Researcher: The target is a Bacillota protein containing a PadR transcription regulator C-terminal domain, and the binder is a nanobody.

Target: MISFRVEIVGNKLEKKYYTLMDDGKAKLNEWIFVPTPELLATKDEFILKLYFIDDKKDGKLEKMFEEQIMLHQEKLEHLKFRMQTIFASQKEKELNYGHYLILNHAINREEGYLLWLTDQYIYIEKNEEL

Starting nanobody: QVQLVESGGGLVQAGGSLRLSCTASGRISINYRFAWFRQAPGKEREFLATVRWLSGKTYYMDSVKGRFTISRDKGKNTVYLQMDSLKPEDTAVYYCTAQNIINPELEYWGQGTQVTVSS

Here is the predicted structure of the unmutated complex.
């Protein structure tokens, strides 16, 4: 909030207020239109731990995947509940479209991660059953 | 495709106990949660309790908390509803359901089992 000081003499006070707000909006719009040229790698401690697993018969592997699946199931259900609550209608999505896209992205990411975890866990579990 | 078959319903006196079973046929994904619903004549279906297949984590509606216990046995592909301290108002058809956590449209219902609690 920049313009607590509106122009002291009517018109001037309003002028100062407008200028400060417009400058802030202009800088934000400039930053938004700057390209995002790099794809940053995400850090995932669970994935890093897999680097040190040599053998799928390692007793830790099944439990590691099972625990991750439980965590991602909880996360996915929470995100879907938020989607149903916050963006229940098309109008609500359109009012805060950037926030909707962020939540939609998080849901899609969690769905994909959980599917991958599940596929690997089934393969790991079968091997232990012979 | 998953098929659900409920059993264990019947007639019981008020204050008594009954254990419902829901046996699933077919391959159960670890991404399913199971639930019990009931429907009394002339009323809407009422959610009672749910259990996650993998973790065993449960949730109960206040109306049955402390009296009903949901559980699962992965080895038998079966979900249970232990009902204690039964009241005449618990009389209903009880339904077992399974729903995929990732794709909630994959939802299966059993045919139901009648529970009748006499006063």
């Amino acid at each position: 909030m920049i313009s607590f000081r509106v122009e002291i003499v009517g018109n001037k006070l309003e002028k100062k207020y407008y200028t400060l707000m417009d400058d802030g909006k202009a800088k934000l719009n400039e930053w938004i239109f700057v390209p995002t040229p790099e794809l940053l790698a995400t850090k995932d401690e669970f994935i890093l731990k897999l680097y040190f697993i040599d053998d799928k018969k390692d007793g830790k592997l099944e439990k590691m995947f099972e625990e991750q699946i439980m965590l991602h199931q909880e996360k996915l259900e929470h995100l879907k509940f938020r989607m149903q609550t916050i963006f229940a209608s098309q109008k609500e999505k359109e009012l805060n479209y950037g926030h909707y896209l962020i939540l939609n992205h998080a849901i899609n990411r969690e769905e994909g991660y959980l599917l991958w975890l599940t596929d690997q866990y089934i393969y790991i579990e079968k091997n232990e059953e012979l | 495709q998953v098929q659900l078959v409920e059993s264990g319903g019947g007639l019981v006196q008020a204050g008594g106990s009954l254990r419902l079973s829901c046996t699933a046929s077919g391959r159960i994904s670890i991404n399913y949660r199971f639930a019990w619903f009931r429907q009394a004549p002339g009323k809407e279906r009422e959610f009672l309790a749910t259990v996650r297949w993998l973790s065993g984590k449960t949730y109960y509606m206040d109306s049955v908390k402390g009296r009903f216990t949901i559980s699962r046995d992965k080895g038998k592909n079966t979900v249970y509803l232990q009902m204690d301290s039964l009241k005449p108002e618990d009389t209903a058809v009880y339904y077992c359901t399974a729903q995929n956590i990732i794709n909630p449209e994959l939802e299966y219902w059993g045919q139901g089992t009648q529970v009748t609690v006499s006063s």

Where is the site?

Modeller: On helices spanning target residues 66–84 and 111–121, where acidic E66, E74 and E77 lie among polar Q73, basic K80 and hydrophobic I69, M70, L114 and L115. All structures and outcomes here come from computation, not measurement. Numbering runs sequentially along each chain, with no antibody scheme.

Researcher: How does S55Y+I102L in the binder affect the favourability of binding?

Modeller: It is predicted to stay about level. In CDR2, Y55 keeps serine's contact with target M70 and adds hydrogen bonds to Q73 and E74, but neighbouring binder residues lose some packing. In CDR3, L102 drops the backbone hydrogen bond to target K80. Gains and losses may cancel, and the start remains the best design so far.

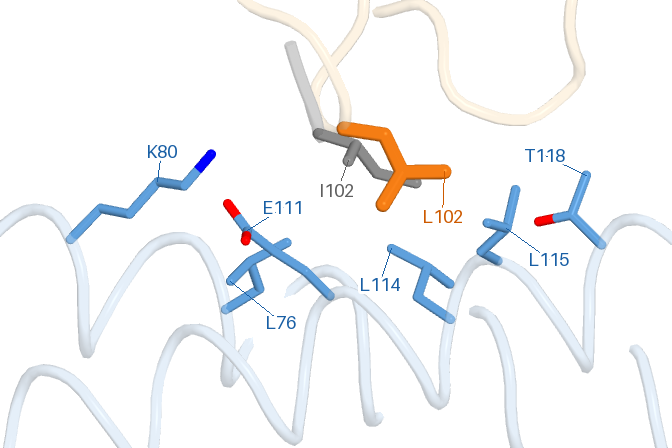
I102L near target K80, L114 and L115, with the old side chain gray, the new one orange and target residues blue. Only one of the repeated predictions is pictured each time, with dashes for its possible hydrogen bonds; the text follows the consensus of the predictions, so the two can differ.

Researcher: Does N31T+L54W favour binding or disfavour it?

Modeller: It strongly disfavours it in the prediction, leaving no reliable pose. N31 in CDR1 had hydrogen-bonded to target Q73 and T118, while L54 in CDR2 lay against E66, I69 and M70. Threonine may be too short or tryptophan too bulky.

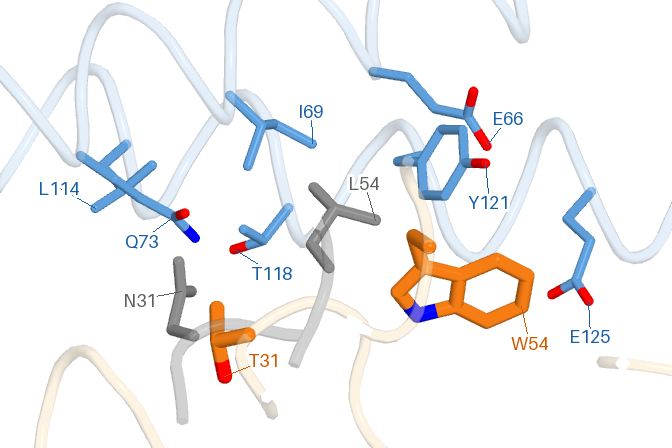
N31T+L54W with target E66, I69, Q73 and T118.

Researcher: Does N31V make the nanobody bind better?

Modeller: No, predicted binding is worse, and the pose is uncertain. Valine's side chain cannot hydrogen-bond, so losing asparagine's links to target Q73 and T118 is the likely cost.

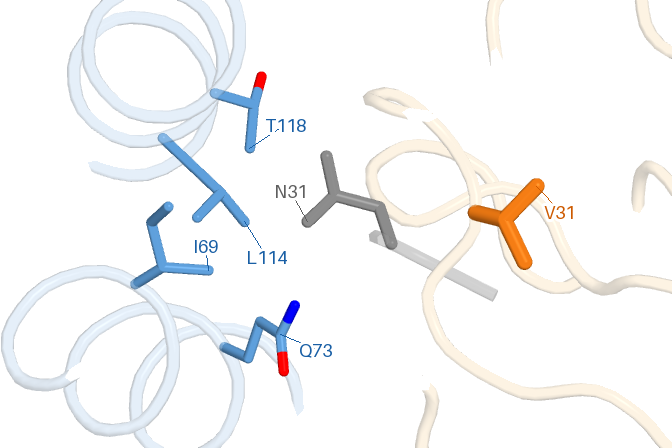
N31V beside target Q73, L114 and T118.

Researcher: What does R27E+I30N do to the favourability of binding?

Modeller: The computed favourability falls, with no dependable pose. Both are in CDR1, where R27 had no steady contact but I30 nestled against target I69, T118 and Y121. Polar asparagine may suit that patch poorly, though the charge reversal could also matter.

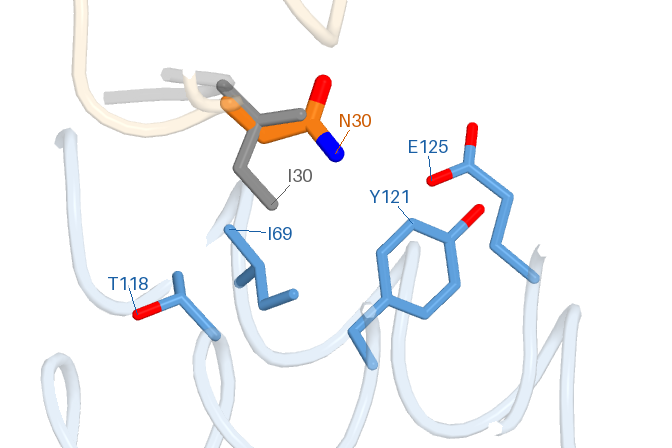
I30N near target I69, T118 and Y121.

Researcher: Is binding favoured or disfavoured by I101P?

Modeller: Disfavoured, the model suggests, and the nanobody finds no clear placement. I101 in CDR3 rested on target Q73 and E77, its backbone hydrogen-bonding to K80. Proline offers less reach and may distort the loop.

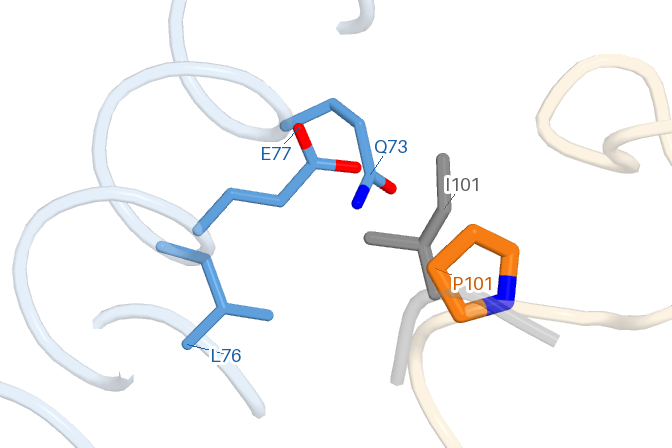
I101P with target Q73, L76 and E77.

Researcher: Any better with I101A+N103M?

Modeller: No, binding is expected to be much worse, with no trustworthy pose. Alanine removes most of the side chain that met target Q73 and E77, while N103, also in CDR3, only grazed K80. Either change could contribute.

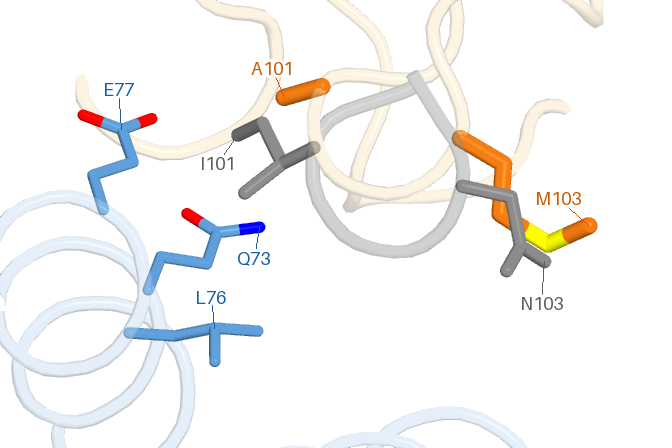
I101A+N103M with target Q73, L76 and E77.

Researcher: How is favourability affected by N103L alone?

Modeller: It drops in the prediction, and the pose is unresolved. Asparagine's faint contact with target K80 doesn't explain that; perhaps it supports the loop's shape.

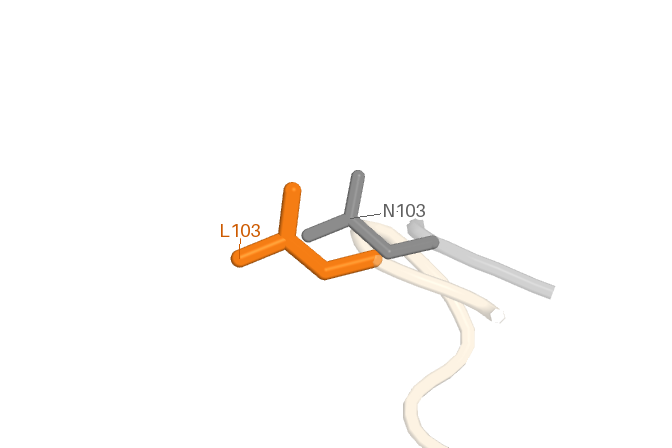
N103L, with no target residue close enough to draw.

Researcher: Does N100D+P104W favour binding or disfavour it?

Modeller: It is predicted to favour it, making this the best design so far. In CDR3, proline only brushed target K80, whereas W104 lies against K80 and Q84, although binder I101 loses its backbone bond to K80. Position 100 has no steady contact before or after. The broad ring plausibly helps, but the changes aren't separated.

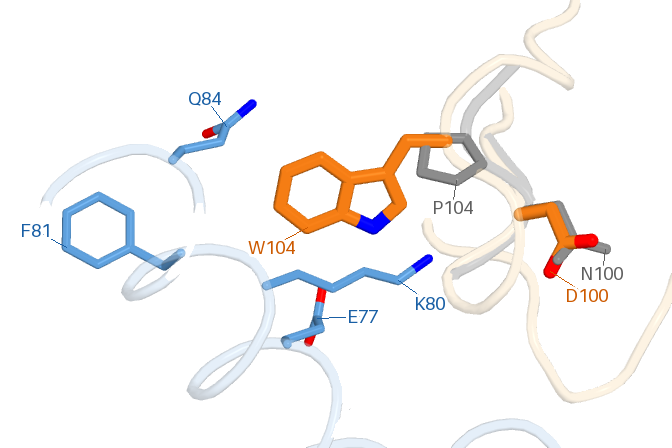
N100D+P104W with target E77, K80, F81 and Q84.

Researcher: On that design, does I30L+I102L improve binding?

Modeller: No, modelled binding stays about the same, so neither is kept. L30 retains target Y121 and the backbone bond to Q73 but loses I69 and T118. L102 trades target L76 for E111 while holding L114 and L115, and binder I101 regains its bond to K80. Similar hydrophobic side chains seem tolerated.

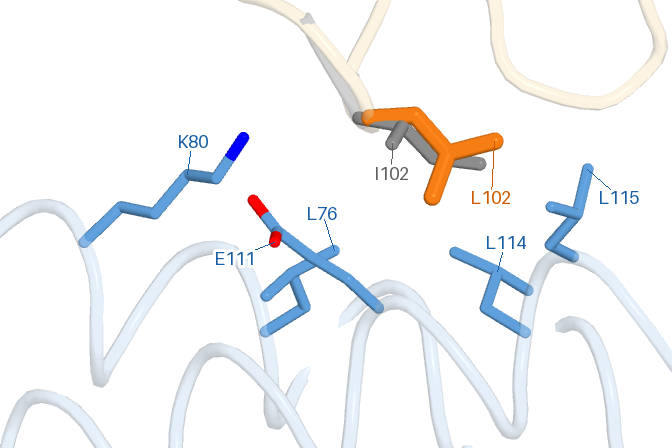
I102L among target L76, E111, L114 and L115.

Researcher: What happens to favourability with R27Q+N31D+K57R?

Modeller: It falls sharply in the prediction, and no pose is convincing. R27 had only skimmed target I122, and K57 in CDR2 formed a salt bridge with E74, which arginine could in principle keep. Aspartate at 31 lacks asparagine's hydrogen-bond donor for target Q73 or T118, making it a suspect, though an unproven one.

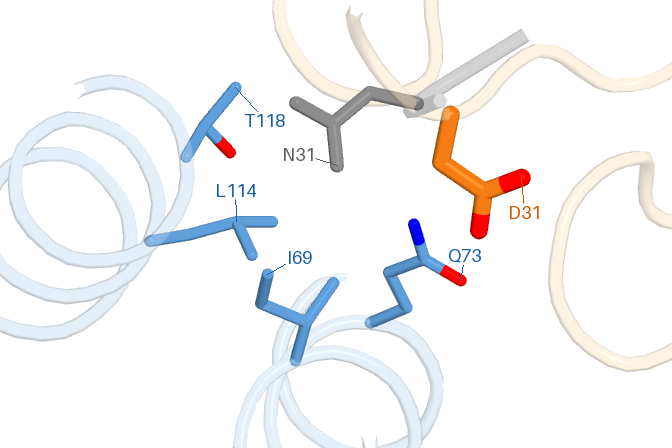
N31D, laid onto the earlier design's pose, with target Q73, L114 and T118.

Researcher: Does R27M+I30K+W104Y help binding or hinder it?

Modeller: It hinders predicted binding. K30 gains a salt bridge to target E125 but gives up I69 and T118. The smaller Y104 keeps K80 and loses Q84, and M27 has no steady contact. The lost packing seems to outweigh both the new bridge and binder I101's restored bond to K80.

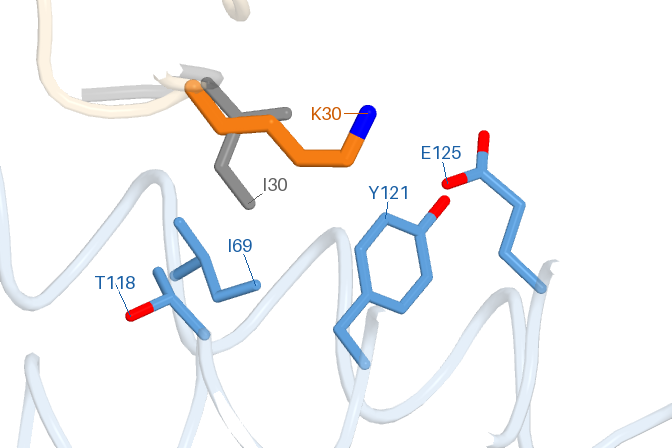
I30K with target I69, T118, Y121 and E125.

Researcher: Does R52Y make it bind better?

Modeller: Yes, predicted binding goes up, and this becomes the best design so far. R52 in CDR2 formed salt bridges with target E74 and E77. Tyrosine instead lies across Q73, E74 and E77 and hydrogen-bonds to E77. Binder Y59 now bonds to E74, while W104 bonds to E77 and reaches F81. Even beside acidic residues, a well-fitted polar ring can apparently beat a positive charge.

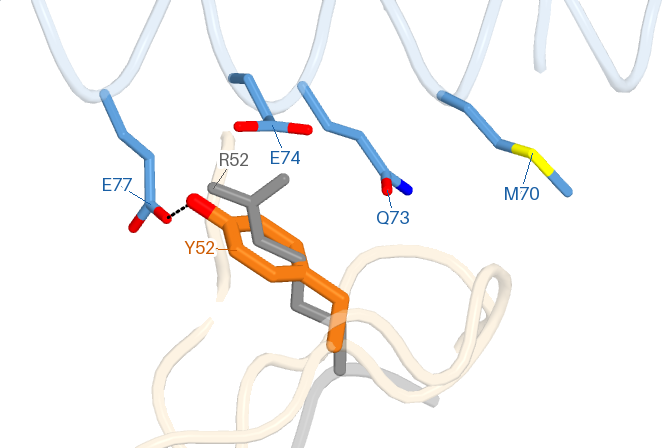
R52Y beside target Q73, E74 and E77.

Researcher: How does favourability respond to I30A+R33K in CDR1?

Modeller: It goes down in the model. A30 keeps the backbone bond to target Q73 but loses I69, T118 and Y121. K33 preserves arginine's salt bridge to E77 without its packing, and binder Y52 and K57 lose contact with E74. Small gains elsewhere don't appear to compensate.

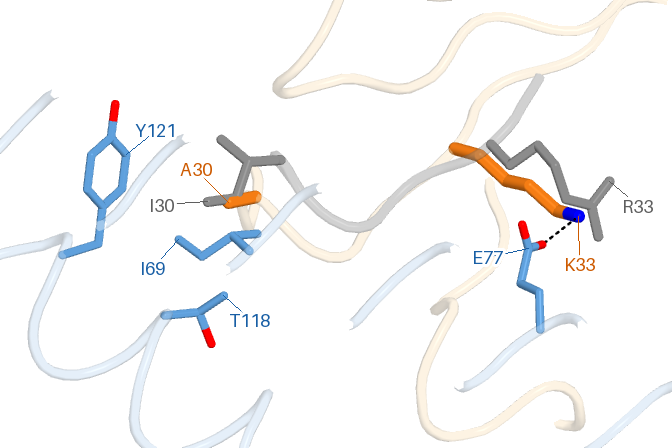
I30A+R33K with target I69, E77, T118 and Y121.

Researcher: Is Y52F+W104P favourable or unfavourable?

Modeller: Unfavourable, as computed. F52 still meets target Q73 and E77, but loses E74 and has no hydroxyl to bond to E77. Returning to proline at 104 gives up another bond to E77 and the packing along K80, F81 and Q84. Both losses probably count.

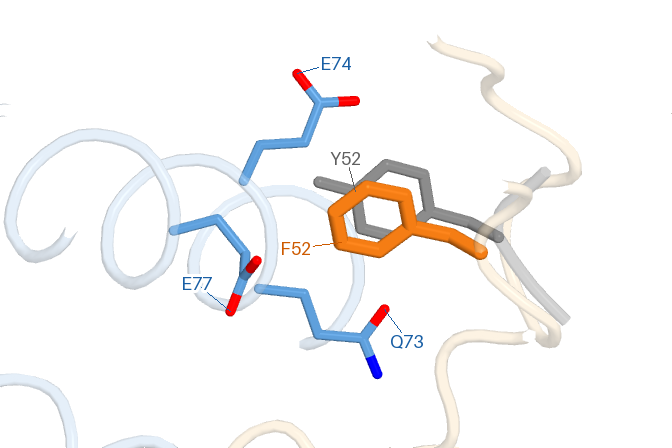
Y52F beside target Q73, E74 and E77.

Researcher: Does Y32L+W53L+T58A give better binding?

Modeller: Yes, predicted binding improves, so this is now the best design so far. None of these CDR1 and CDR2 positions touches the target steadily, before or after. The binder's framework K74 gains a salt bridge to target E66. The loops may settle differently, but the contacts don't show which change is responsible.

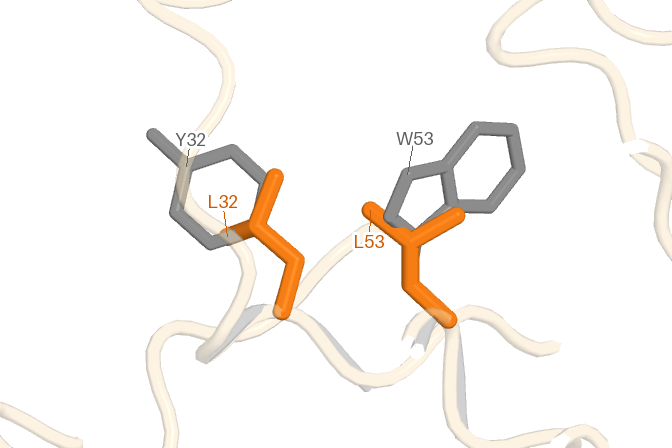
Y32L+W53L, with no target residue near enough to draw.

Researcher: And how does R33E+L54P+I101W affect favourability?

Modeller: Predicted favourability drops steeply, and the nanobody shifts to another pose. E33 pairs with target R82 instead of E77. P54 leaves E66, I69 and M70 for H99, and W101 leaves Q73 and E77 for F87, H99 and L103. Repulsion between binder E33 and target E77 could drive the move, as could the altered shapes.

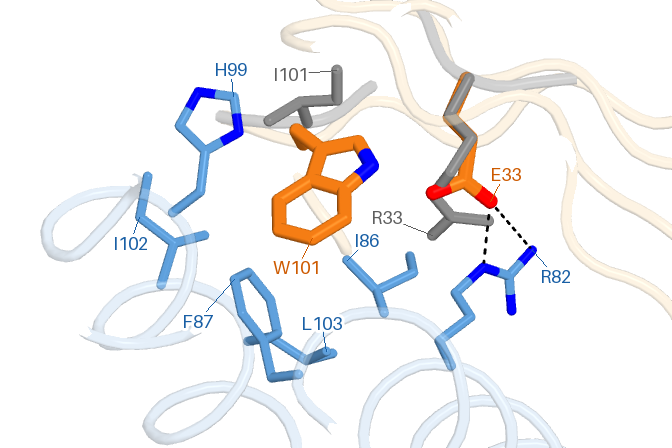
R33E+I101W, with the old binder laid onto the new pose, near target R82, F87, H99 and L103.

Researcher: Which design is best overall?

Modeller: The one carrying Y32L+R52Y+W53L+T58A+N100D+P104W. Its predicted binding is far better than the start's, with moderate confidence in the interface.

Final nanobody: QVQLVESGGGLVQAGGSLRLSCTASGRISINLRFAWFRQAPGKEREFLATVYLLSGKAYYMDSVKGRFTISRDKGKNTVYLQMDSLKPEDTAVYYCTAQDIINWELEYWGQGTQVTVSS

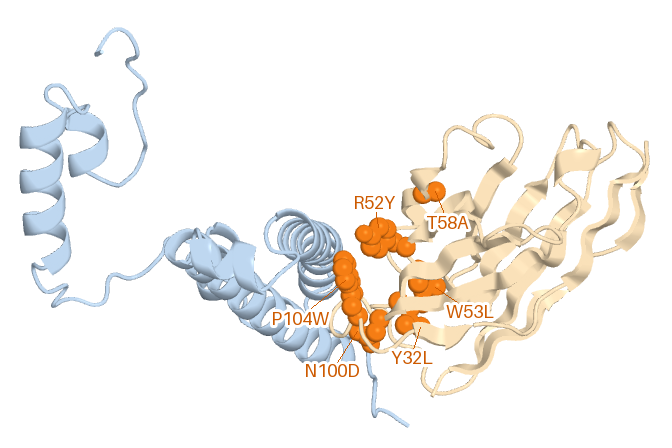
The final complex, with the target pale blue, the binder pale orange and side chains that differ from the start as orange spheres.

Researcher: So what does this target want from a binder?

Modeller: The predictions favour hydrophobic side chains at binder positions 30, 54, 101 and 102: isoleucine against target I69, T118 and Y121, leucine against I69 and M70, isoleucine against Q73 and E77, and isoleucine against L114 and L115. Leucine seems tolerated at 30 and 102. Asparagine is preferred at 31, bonding to target Q73 and T118, and at 103, for unclear reasons.

Around the target's acidic residues, they favour binder R33, K57 and K74 for salt bridges, with Y52, Y59 and W104 supplying both packing and hydrogen bonds.

They argue against small or polar residues at 30, replacing N31, proline at 101, a negative charge at 33 and smaller rings at 104. Much of that rests on combined changes, and the clearest single preference among the gains is tyrosine over arginine at 52.